# Minibinder mutations against a right-handed beta helix protein

The target was a bacterial right-handed beta helix domain-containing protein, or possibly a single domain of it.

Target sequence: MPRAPFLSSRGWAALIVCASAALASSGAWAQATRTWVSGVGDDVNPCSRTAPCKTFAGAIAKTAANGEINVLDPAGVGGVTITKSMQVDGTGVLAGVLVSGTAGITINAGVSDTVVLRDLDIVGNGTGTFGVRIFQAGKVVLDNVRIQGFTQAAVKVETSATSVSVLVQRSQLLGNAVPAQGEPERAAISVQSTTAQVYLSNTTVFGNDKAFNAVAGGKITSFNNNRVMGNTQDSAPTDTVYER

Starting minibinder: SILRRIKLQVRDTAKAQKRLQKQIPKDEEIDKKIKKVEKINKEIKTLEELRENIDEIQDLLEEVADSLEEKGVDVDNLENSLIELDILVNMMNQ

Predicted structure:
């Protein structure tokens, strides 16, 4: 036994954490390239399709960088912070991300990381703050994502010193940032980074407060195939381009 | 500005705690801590005042979250909100 069993509870916890880190290092190296989450899962599971995890946090820990988290059912899962290159995929089930009082999906990944969100229904129910909140990444893709009922923004980009490229395509941004109260940055898409680039394609922006808001230097580039209507302010994107 | 973004995050976290507090019988110590956070946050007007007070604010918010969890409240969404606050505070300190 390398340690005395009568160390203080905090000292024993630290020693357990050191020994657990050695064992967890062995286990952590066995991360999977594909994992699964279900509302009836359990985070002690390996996050396999037949033994899914319950939370995104549990699944992220078991998913390799550049791996994929698959959501198995529409019962909805809570929010998450994504810290590495990853895809979250609700294909086939229109997976729900249901939150109260927080962001749905927060992205704080490396400056060269790519995050893909596909086939998700992200629901704030009038109390969630942001649908997708981006503090740091290299590239972010939202593909066939519905974002609804957030109080501040559907998509918020607030990276500091680094640029990020965000593509929002085939998506729906519905009823966000309403009722309009106080904060000037509120919008369906709010870019509060002077170096961020957001591209918008085949997307509906409906029933929000402001459709778009960007600080000087930030870009919201719309392809000429979006539907922006019925917002309190159907503001213009920073640029419009044709498809090639 | 970073000052406004942090003050909004603190406000929104405190509002989330007040919503969760409704799941338990009234607890005067939790209520006092939430009200103290709200008061300090409202009084902060400058980035320097924020720097002077943010450690106390974060400590109080974490203490309330711990107390709610001890009483059986699901605080997963609240933990996410606190992570977001940490990210913003780190941005301020860069």
């Amino acid at each position: 036994m390398p340690r005395a069993p009568f160390l203080s509870s905090r000292g024993w916890a630290a020693l357990i954490v050191c020994a657990s880190a050695a064992l967890a290092s062995s286990g952590a190296w066995a991360q999977a390239t594909r994992t699964w989450v279900s509302g009836v899962g359990d985070d002690v599971n390996p996050c396999s399709r037949t033994a899914p995890c319950k939370t995104f946090a549990g699944a992220i820990a078991k998913t390799a960088a550049n791996g994929e988290i698959n959501v198995l059912d529409p019962a909805g899962v809570g929010g998450v912070t994504i810290t590495k290159s990853m895809q979250v995929d609700g294909t086939g089930v229109l997976a729900g991300v249901l939150v109260s009082g927080t962001a749905g999906i927060t992205i704080n990944a490396g400056v060269s990381d790519t995050v893909v969100l596909r086939d998700l229904d992200i629901v704030g129910n009038g109390t969630g703050t942001f649908g997708v909140r981006i503090f740091q990444a290299g590239k972010v893709v939202l593909d066939n994502v519905r974002i609804q009922g957030f109080t501040q923004a559907a998509v918020k980009v607030e990276t500091s010193a680094t640029s990020v490229s965000v593509l929002v395509q085939r998506s729906q941004l519905l009823g966000n940032a309403v009722p309009a109260q106080g904060e000037p940055e509120r919008a369906a898409i709010s870019v509060q980074s002077t170096t961020a680039q957001v591209y918008l394609s085949n997307t509906t922006v409906f029933g929000n407060d402001k459709a778009f808001n960007a600080v000087a230097g930030g870009k919201i580039t719309s392809f000429n195939n979006n539907r922006v209507m019925g917002n309190t302010q159907d503001s213009a994107p920073t640029d419009t381009v044709y498809e090639r | 500005s970073i000052l406004r973004r942090i003050k909004l995050q603190v406000r929104d976290t405190a509002k989330a705690q007040k919503r969760l507090q409704k799941q338990i019988p009234k607890d005067e110590e939790i209520d006092k801590k939430i009200k103290k956070v709200e008061k300090i946050n409202k009084e902060i007007k400058t980035l320097e005042e924020l720097r002077e007070n943010i450690d106390e604010i974060q400590d109080l918010l974490e203490e309330v979250a711990d107390s709610l969890e001890e009483k059986g409240v699901d605080v997963d969404n609240l933990e996410n909100s606190l992570i977001e606050l940490d990210i913003l505070v780190n941005m301020m300190n860069q």

All structures and binding effects here were computed rather than measured, and they could be mistaken.

## Trial 1: E84R

Given E84R, the variant was expected to fall far short of the starting design in binding the target. Glu84, on binder helix 4, had formed a salt bridge with the target's Arg133 and a hydrogen bond with its Thr106. The arginine variant could not be reliably placed on the target. Reversing the charge probably replaced attraction to Arg133 with repulsion.

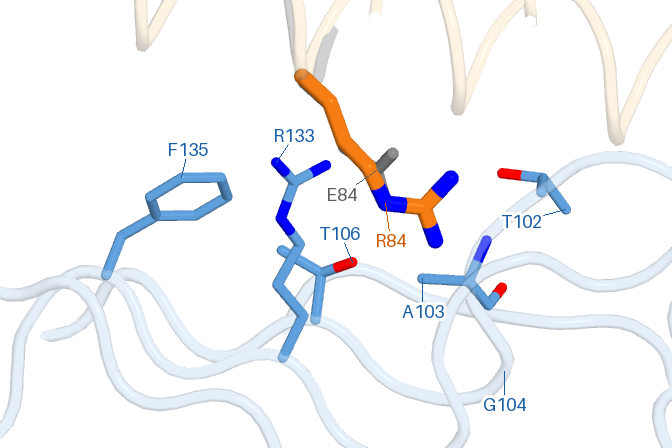
E84R overlaid on the starting pose near target Thr106 and Arg133, with the old side chain in gray, the new one in orange and target residues in blue. Here and below, any dashes link polar atoms that lie close in one sampled model; the description keeps to bonds found in a majority of the models.

## Trial 2: E84Y

Carrying E84Y, the binder was predicted to bind far worse than the starting design. No dependable binding mode emerged. Tyrosine can form hydrogen bonds, but it is bulky and uncharged, so it could not replace the glutamate's salt bridge to target Arg133.

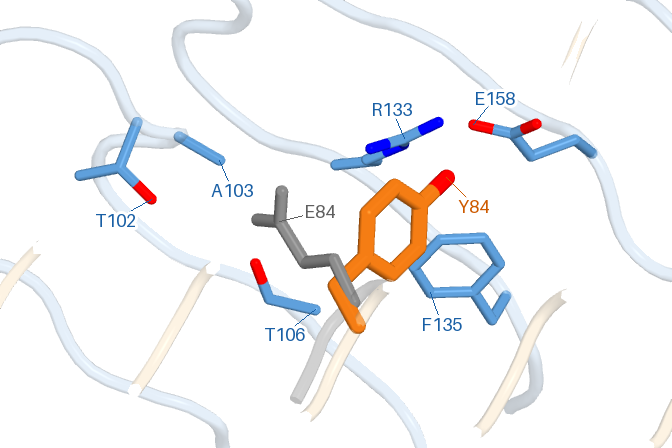
E84Y overlaid on the starting pose, with target Thr106, Arg133 and Phe135.

## Trial 3: N77D

The prediction was that N77D strengthened binding. Asn77, on binder helix 4, had rested against the target's Thr102. Aspartate kept that contact, reached Val99 and hydrogen-bonded to the backbone of Ser100 in the same target loop. A carboxylate is a good acceptor for a backbone NH, which may explain the gain. Elsewhere, binder Glu84 gained a hydrogen bond to the backbone of target Ala103, while binder Met91 lost touch with target Ser160. This variant became the current lead.

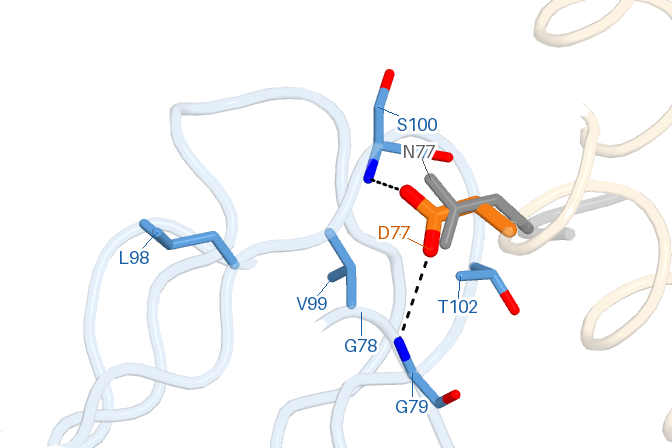
N77D beside target Val99, Ser100 and Thr102.

## Trial 4: D12Y

Modeling suggested that, upon D12Y, the binder gained affinity for the target. Asp12, on binder helix 1, had lain against target Thr129 and hydrogen-bonded to Gln152. Tyrosine gave up that bond but packed against both residues and also Phe130. Covering this partly nonpolar patch was probably worth more than the polar contact. Binder Glu69 also came to touch target Arg10, and Glu84 lost its bond to target Ala103. D12Y joined N77D in the current lead.

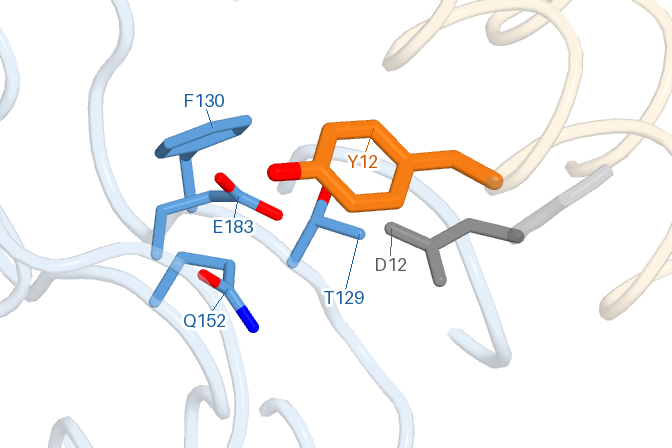
D12Y with target Thr129, Phe130 and Gln152.

## Trial 5: D66Y

With D66Y, the variant was expected to roughly equal the current lead in binding. Asp66, on binder helix 3, had made no lasting contact with the target. Tyrosine leaned on target Phe6, as did binder Glu62 and Leu82, but binder Glu69 lost its packing and salt bridge with target Arg10. The gains and losses may have canceled out. The mutation was not kept.

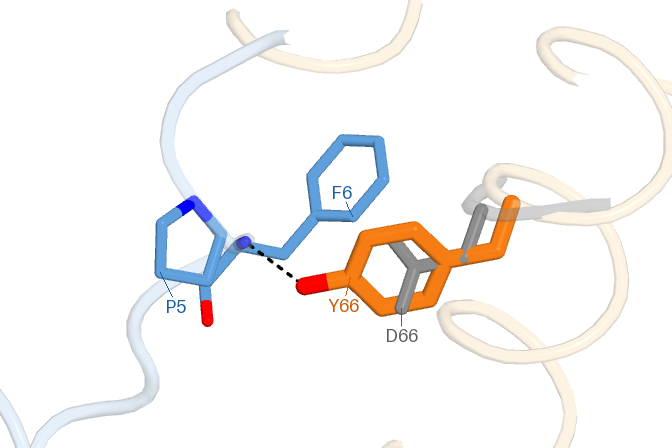
D66Y next to target Pro5 and Phe6.

## Trial 6: Y12L and N80L

Carrying Y12L and N80L, the binder was predicted to bind better than the current lead. Leu12 covered the same target residues as the tyrosine: Thr129, Phe130 and Gln152. On binder helix 4, Asn80 had touched target Thr102 and hydrogen-bonded to the backbone of Gly79, whereas Leu80 simply packed against both. Binder Glu84 traded its hydrogen bond with target Thr106 for bonds to Thr102 and the Ala103 backbone, and Glu69 parted from target Arg10.

Better nonpolar packing was a plausible cause, but neither leucine could be credited alone. Both were carried forward with N77D as the current lead.

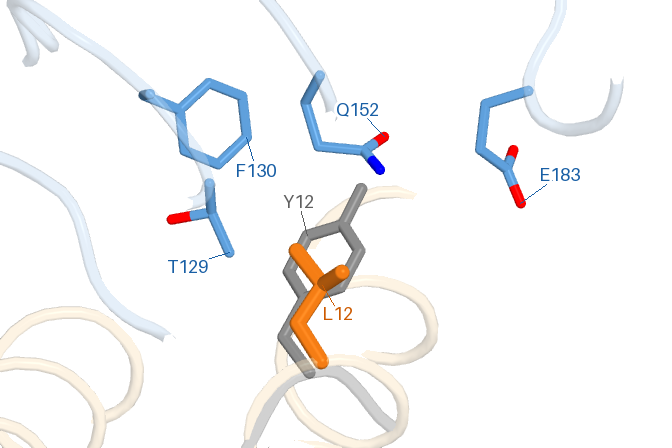
Y12L against target Thr129, Phe130 and Gln152.

## Trial 7: R11P

The prediction was that R11P weakened binding. Arg11, on binder helix 1, had formed a salt bridge with target Glu183, and proline made no stable contact in its place. Proline also lacks the backbone NH that a helix relies on, so the loss could have reflected a disturbed helix as well as the missing charge. Arg11 was retained.

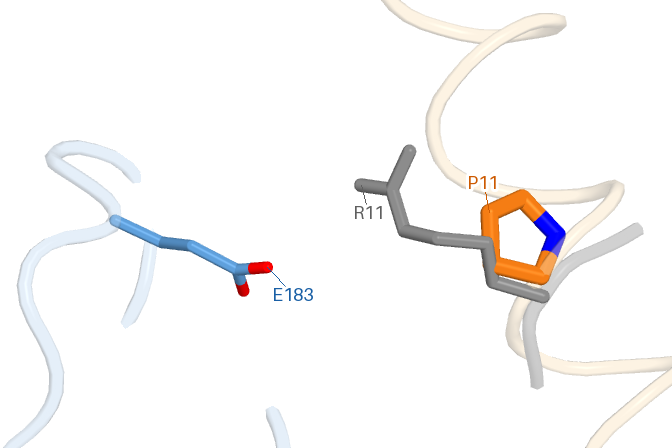
R11P near target Glu183.

## Trial 8: L8Q and E69W

Modeling suggested that, upon L8Q and E69W, the binder lost much of its affinity. Leu8, on binder helix 1, had packed against target Glu183, while Glu69, on helix 3, had only grazed target Phe6. The double mutant had no trustworthy placement on the target. Polar glutamine may have spoiled the leucine's packing, or tryptophan may have been too large, but the effects could not be separated. Both were dropped.

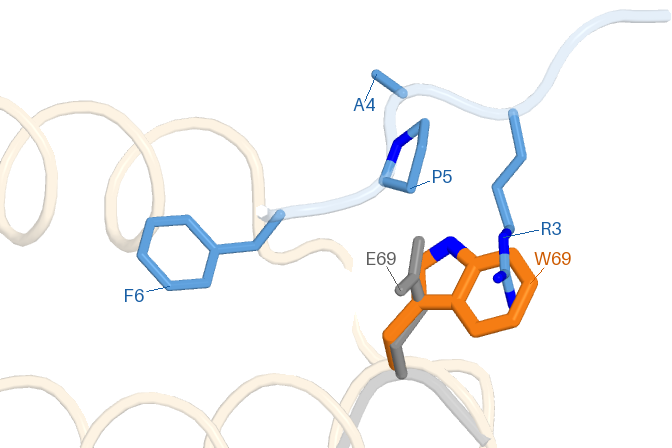
E69W overlaid on the earlier design's pose, near target Pro5 and Phe6.

## Trial 9: R4H

Given R4H, the variant was expected to bind about as well as the current lead. Arg4, near the start of binder helix 1, had formed a salt bridge with target Glu185. The shorter, mostly neutral histidine only brushed Glu183 and Glu185. The bridge apparently added little, as is common for ion pairs exposed to water. The current lead was unchanged.

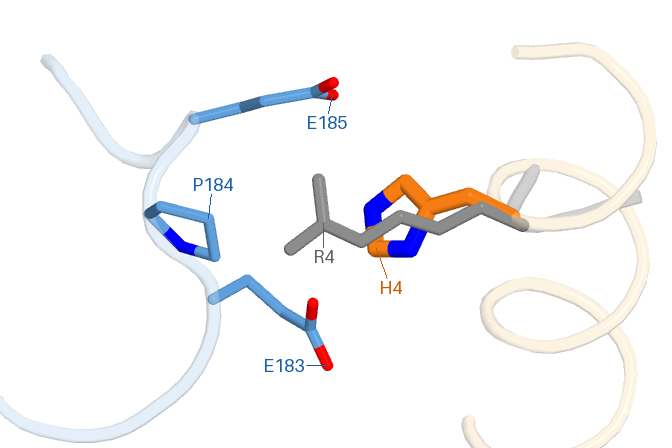
R4H beside target Glu183, Pro184 and Glu185.

## Trial 10: E84S

Carrying E84S, the binder was predicted to bind far worse than the current lead. Binder Glu84 had tied together target Arg133, Thr102 and the backbone of Ala103, and with serine the complex could not be modeled reliably. Since a small side chain fared as poorly as arginine and tyrosine had, crowding alone was an unlikely explanation. All of them lacked the negative charge that paired with Arg133. Glu84 stayed.

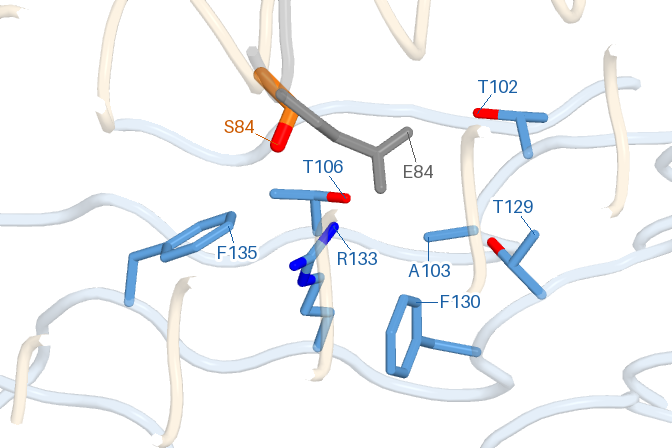
E84S overlaid on the earlier design's pose, with target Thr102, Ala103 and Arg133.

## Trial 11: E62S

The prediction was that E62S left binding essentially unchanged. Glu62, on binder helix 3, had rested against target Ser8, and the shorter serine held no regular contact. This touch on the target's N-terminal segment therefore seemed dispensable. The mutation was not adopted.

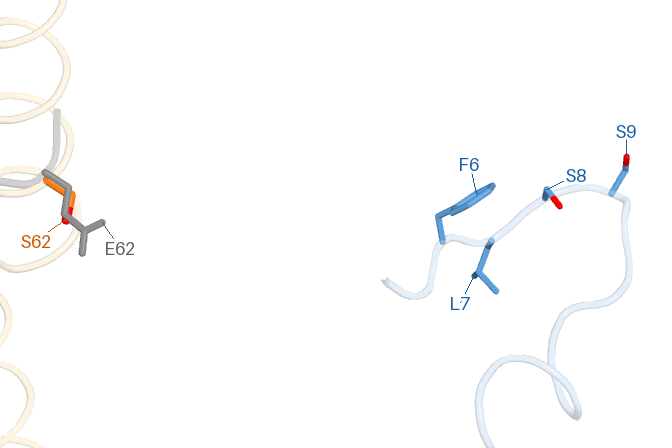
E62S near target Phe6, Leu7, Ser8 and Ser9.

## Trial 12: L12H and E69D

Modeling suggested that, upon L12H and E69D, the binder lost affinity. His12 still met target Thr129 and Gln152 but, unlike leucine, missed Phe130. Asp69 skimmed target Ser8 and Ser9, where Glu69 had skimmed Phe6. Binder Ala16 also lost contact with target Gly101, while binder Leu80 picked up target Val80. Losing Phe130 would fit the earlier gain from D12Y, although the paired mutations left the cause uncertain. Neither was kept.

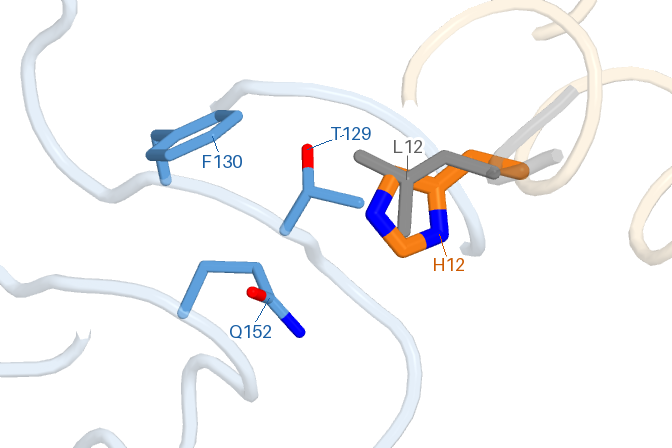
L12H with target Thr129, Phe130 and Gln152.

## Trial 13: R4S

With R4S, the variant was expected to roughly match the current lead in binding. Serine at binder position 4 gave up the salt bridge to target Glu185 and formed no lasting contact instead. Together with R4H, this suggested that the position contributed little. Arg4 remained in the current lead.

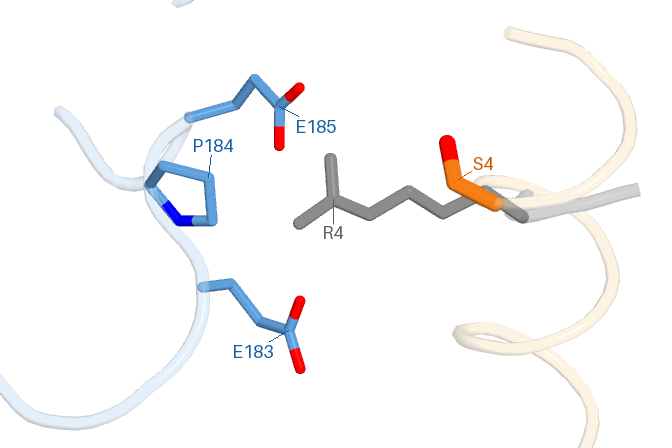
R4S near target Glu183, Pro184 and Glu185.

## Trial 14: L88E

Carrying L88E, the binder was predicted to bind far worse than the current lead. Leu88, on binder helix 4, had packed against target Phe135, which binder Ile87 also touched. The glutamate variant found no convincing position on the target. Burying a carboxylate against an aromatic ring means stripping away its water with little in return, which probably disrupted this hydrophobic patch. Leu88 was retained.

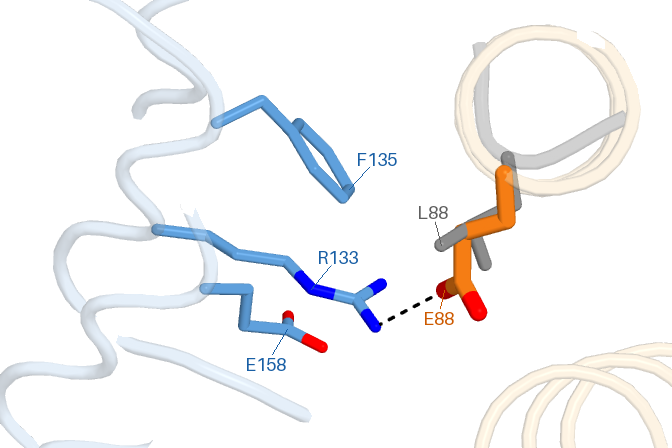
L88E with target Arg133, Phe135 and Glu158.

## Trial 15: D66E

The prediction was that D66E made little difference to binding. Binder Asp66 had hardly reached target Phe6, whereas the longer glutamate packed against it. Binder Glu69 also settled against target Ser8 and hydrogen-bonded to Ser9, including its backbone. As with D66Y, added contact with the target's N-terminal segment brought no predicted benefit, and the mutation was set aside.

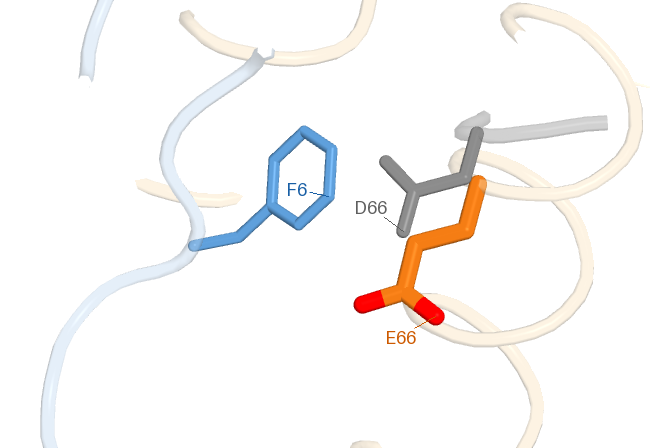
D66E next to target Phe6.

## Trial 16: L80H

Modeling suggested that, upon L80H, the binder retained about the same affinity. Binder Leu80 had packed against target Gly79 and Thr102. Histidine kept those contacts, added Val80 and Ala103, and showed hydrogen bonds to their backbones and to Thr81, Thr102 and Thr106. The binder shifted on the target, however, and its Glu84 exchanged bonds with Thr102 and Ala103 for packing and a hydrogen bond with Thr106. That rearrangement and the cost of burying a polar ring may have offset the new bonds. The current lead kept Leu80.

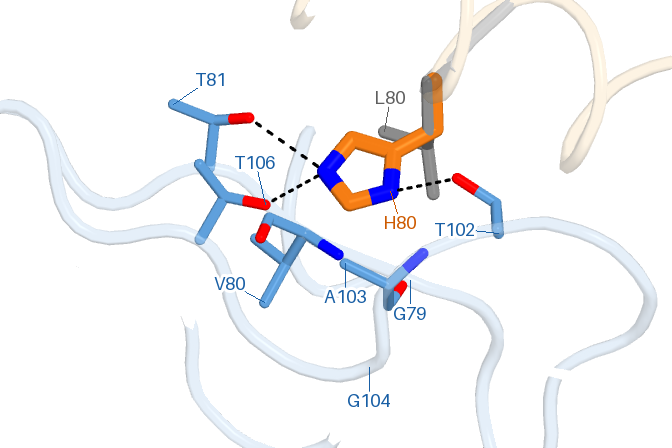
L80H among target Gly79, Val80, Thr81, Thr102, Ala103 and Thr106.

## Trial 17: E79M

Given E79M, the variant was expected to fall far short of the current lead in binding. Glu79, on binder helix 4, had packed against target Phe6, and methionine did the same. The contacts did not explain so large a drop. The mutation was discarded.

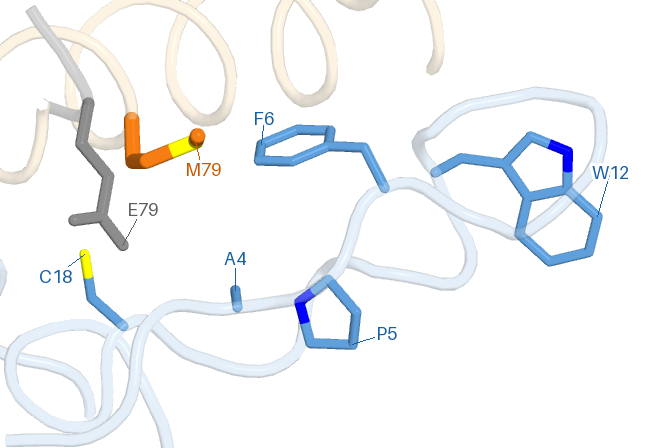
E79M near target Pro5, Phe6 and Trp12.

## Final design

The best design overall came from trial 6 and differed from the start by D12L, N77D and N80L. It was predicted to bind far better than the starting design, and its interface was modeled with confidence.

Final sequence: SILRRIKLQVRLTAKAQKRLQKQIPKDEEIDKKIKKVEKINKEIKTLEELRENIDEIQDLLEEVADSLEEKGVDVDDLELSLIELDILVNMMNQ

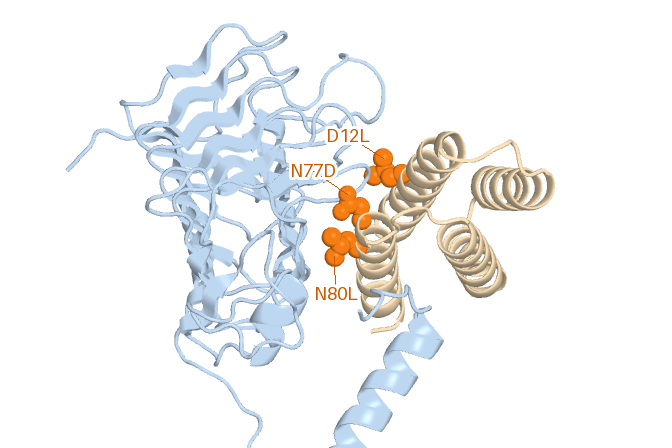
The final complex, with the target in pale blue, the binder in pale orange and the side chains that differ from the start as orange spheres.

## What the predictions favored against this target

Binder helices 4 and 1 carried most of the modeled interface. On helix 4, the predictions favored glutamate at position 84, paired with target Arg133, and aspartate at 77, bonded to the backbone of target Ser100. They also favored hydrophobic leucine at 88 against target Phe135. Position 80 accepted leucine or histidine about equally.

On helix 1, the predictions favored a side chain at position 12 that covered target Phe130, as leucine and tyrosine did. They also supported keeping Arg11, and more tentatively Leu8, against target Glu183. Positions 4, 62 and 66 tolerated the substitutions tried, without gaining from them.

The changes to avoid, by these predictions, were removing the acid at position 84, putting one at 88, placing proline at 11, combining L8Q with E69W or L12H with E69D, and, for unclear reasons, replacing Glu79 with methionine.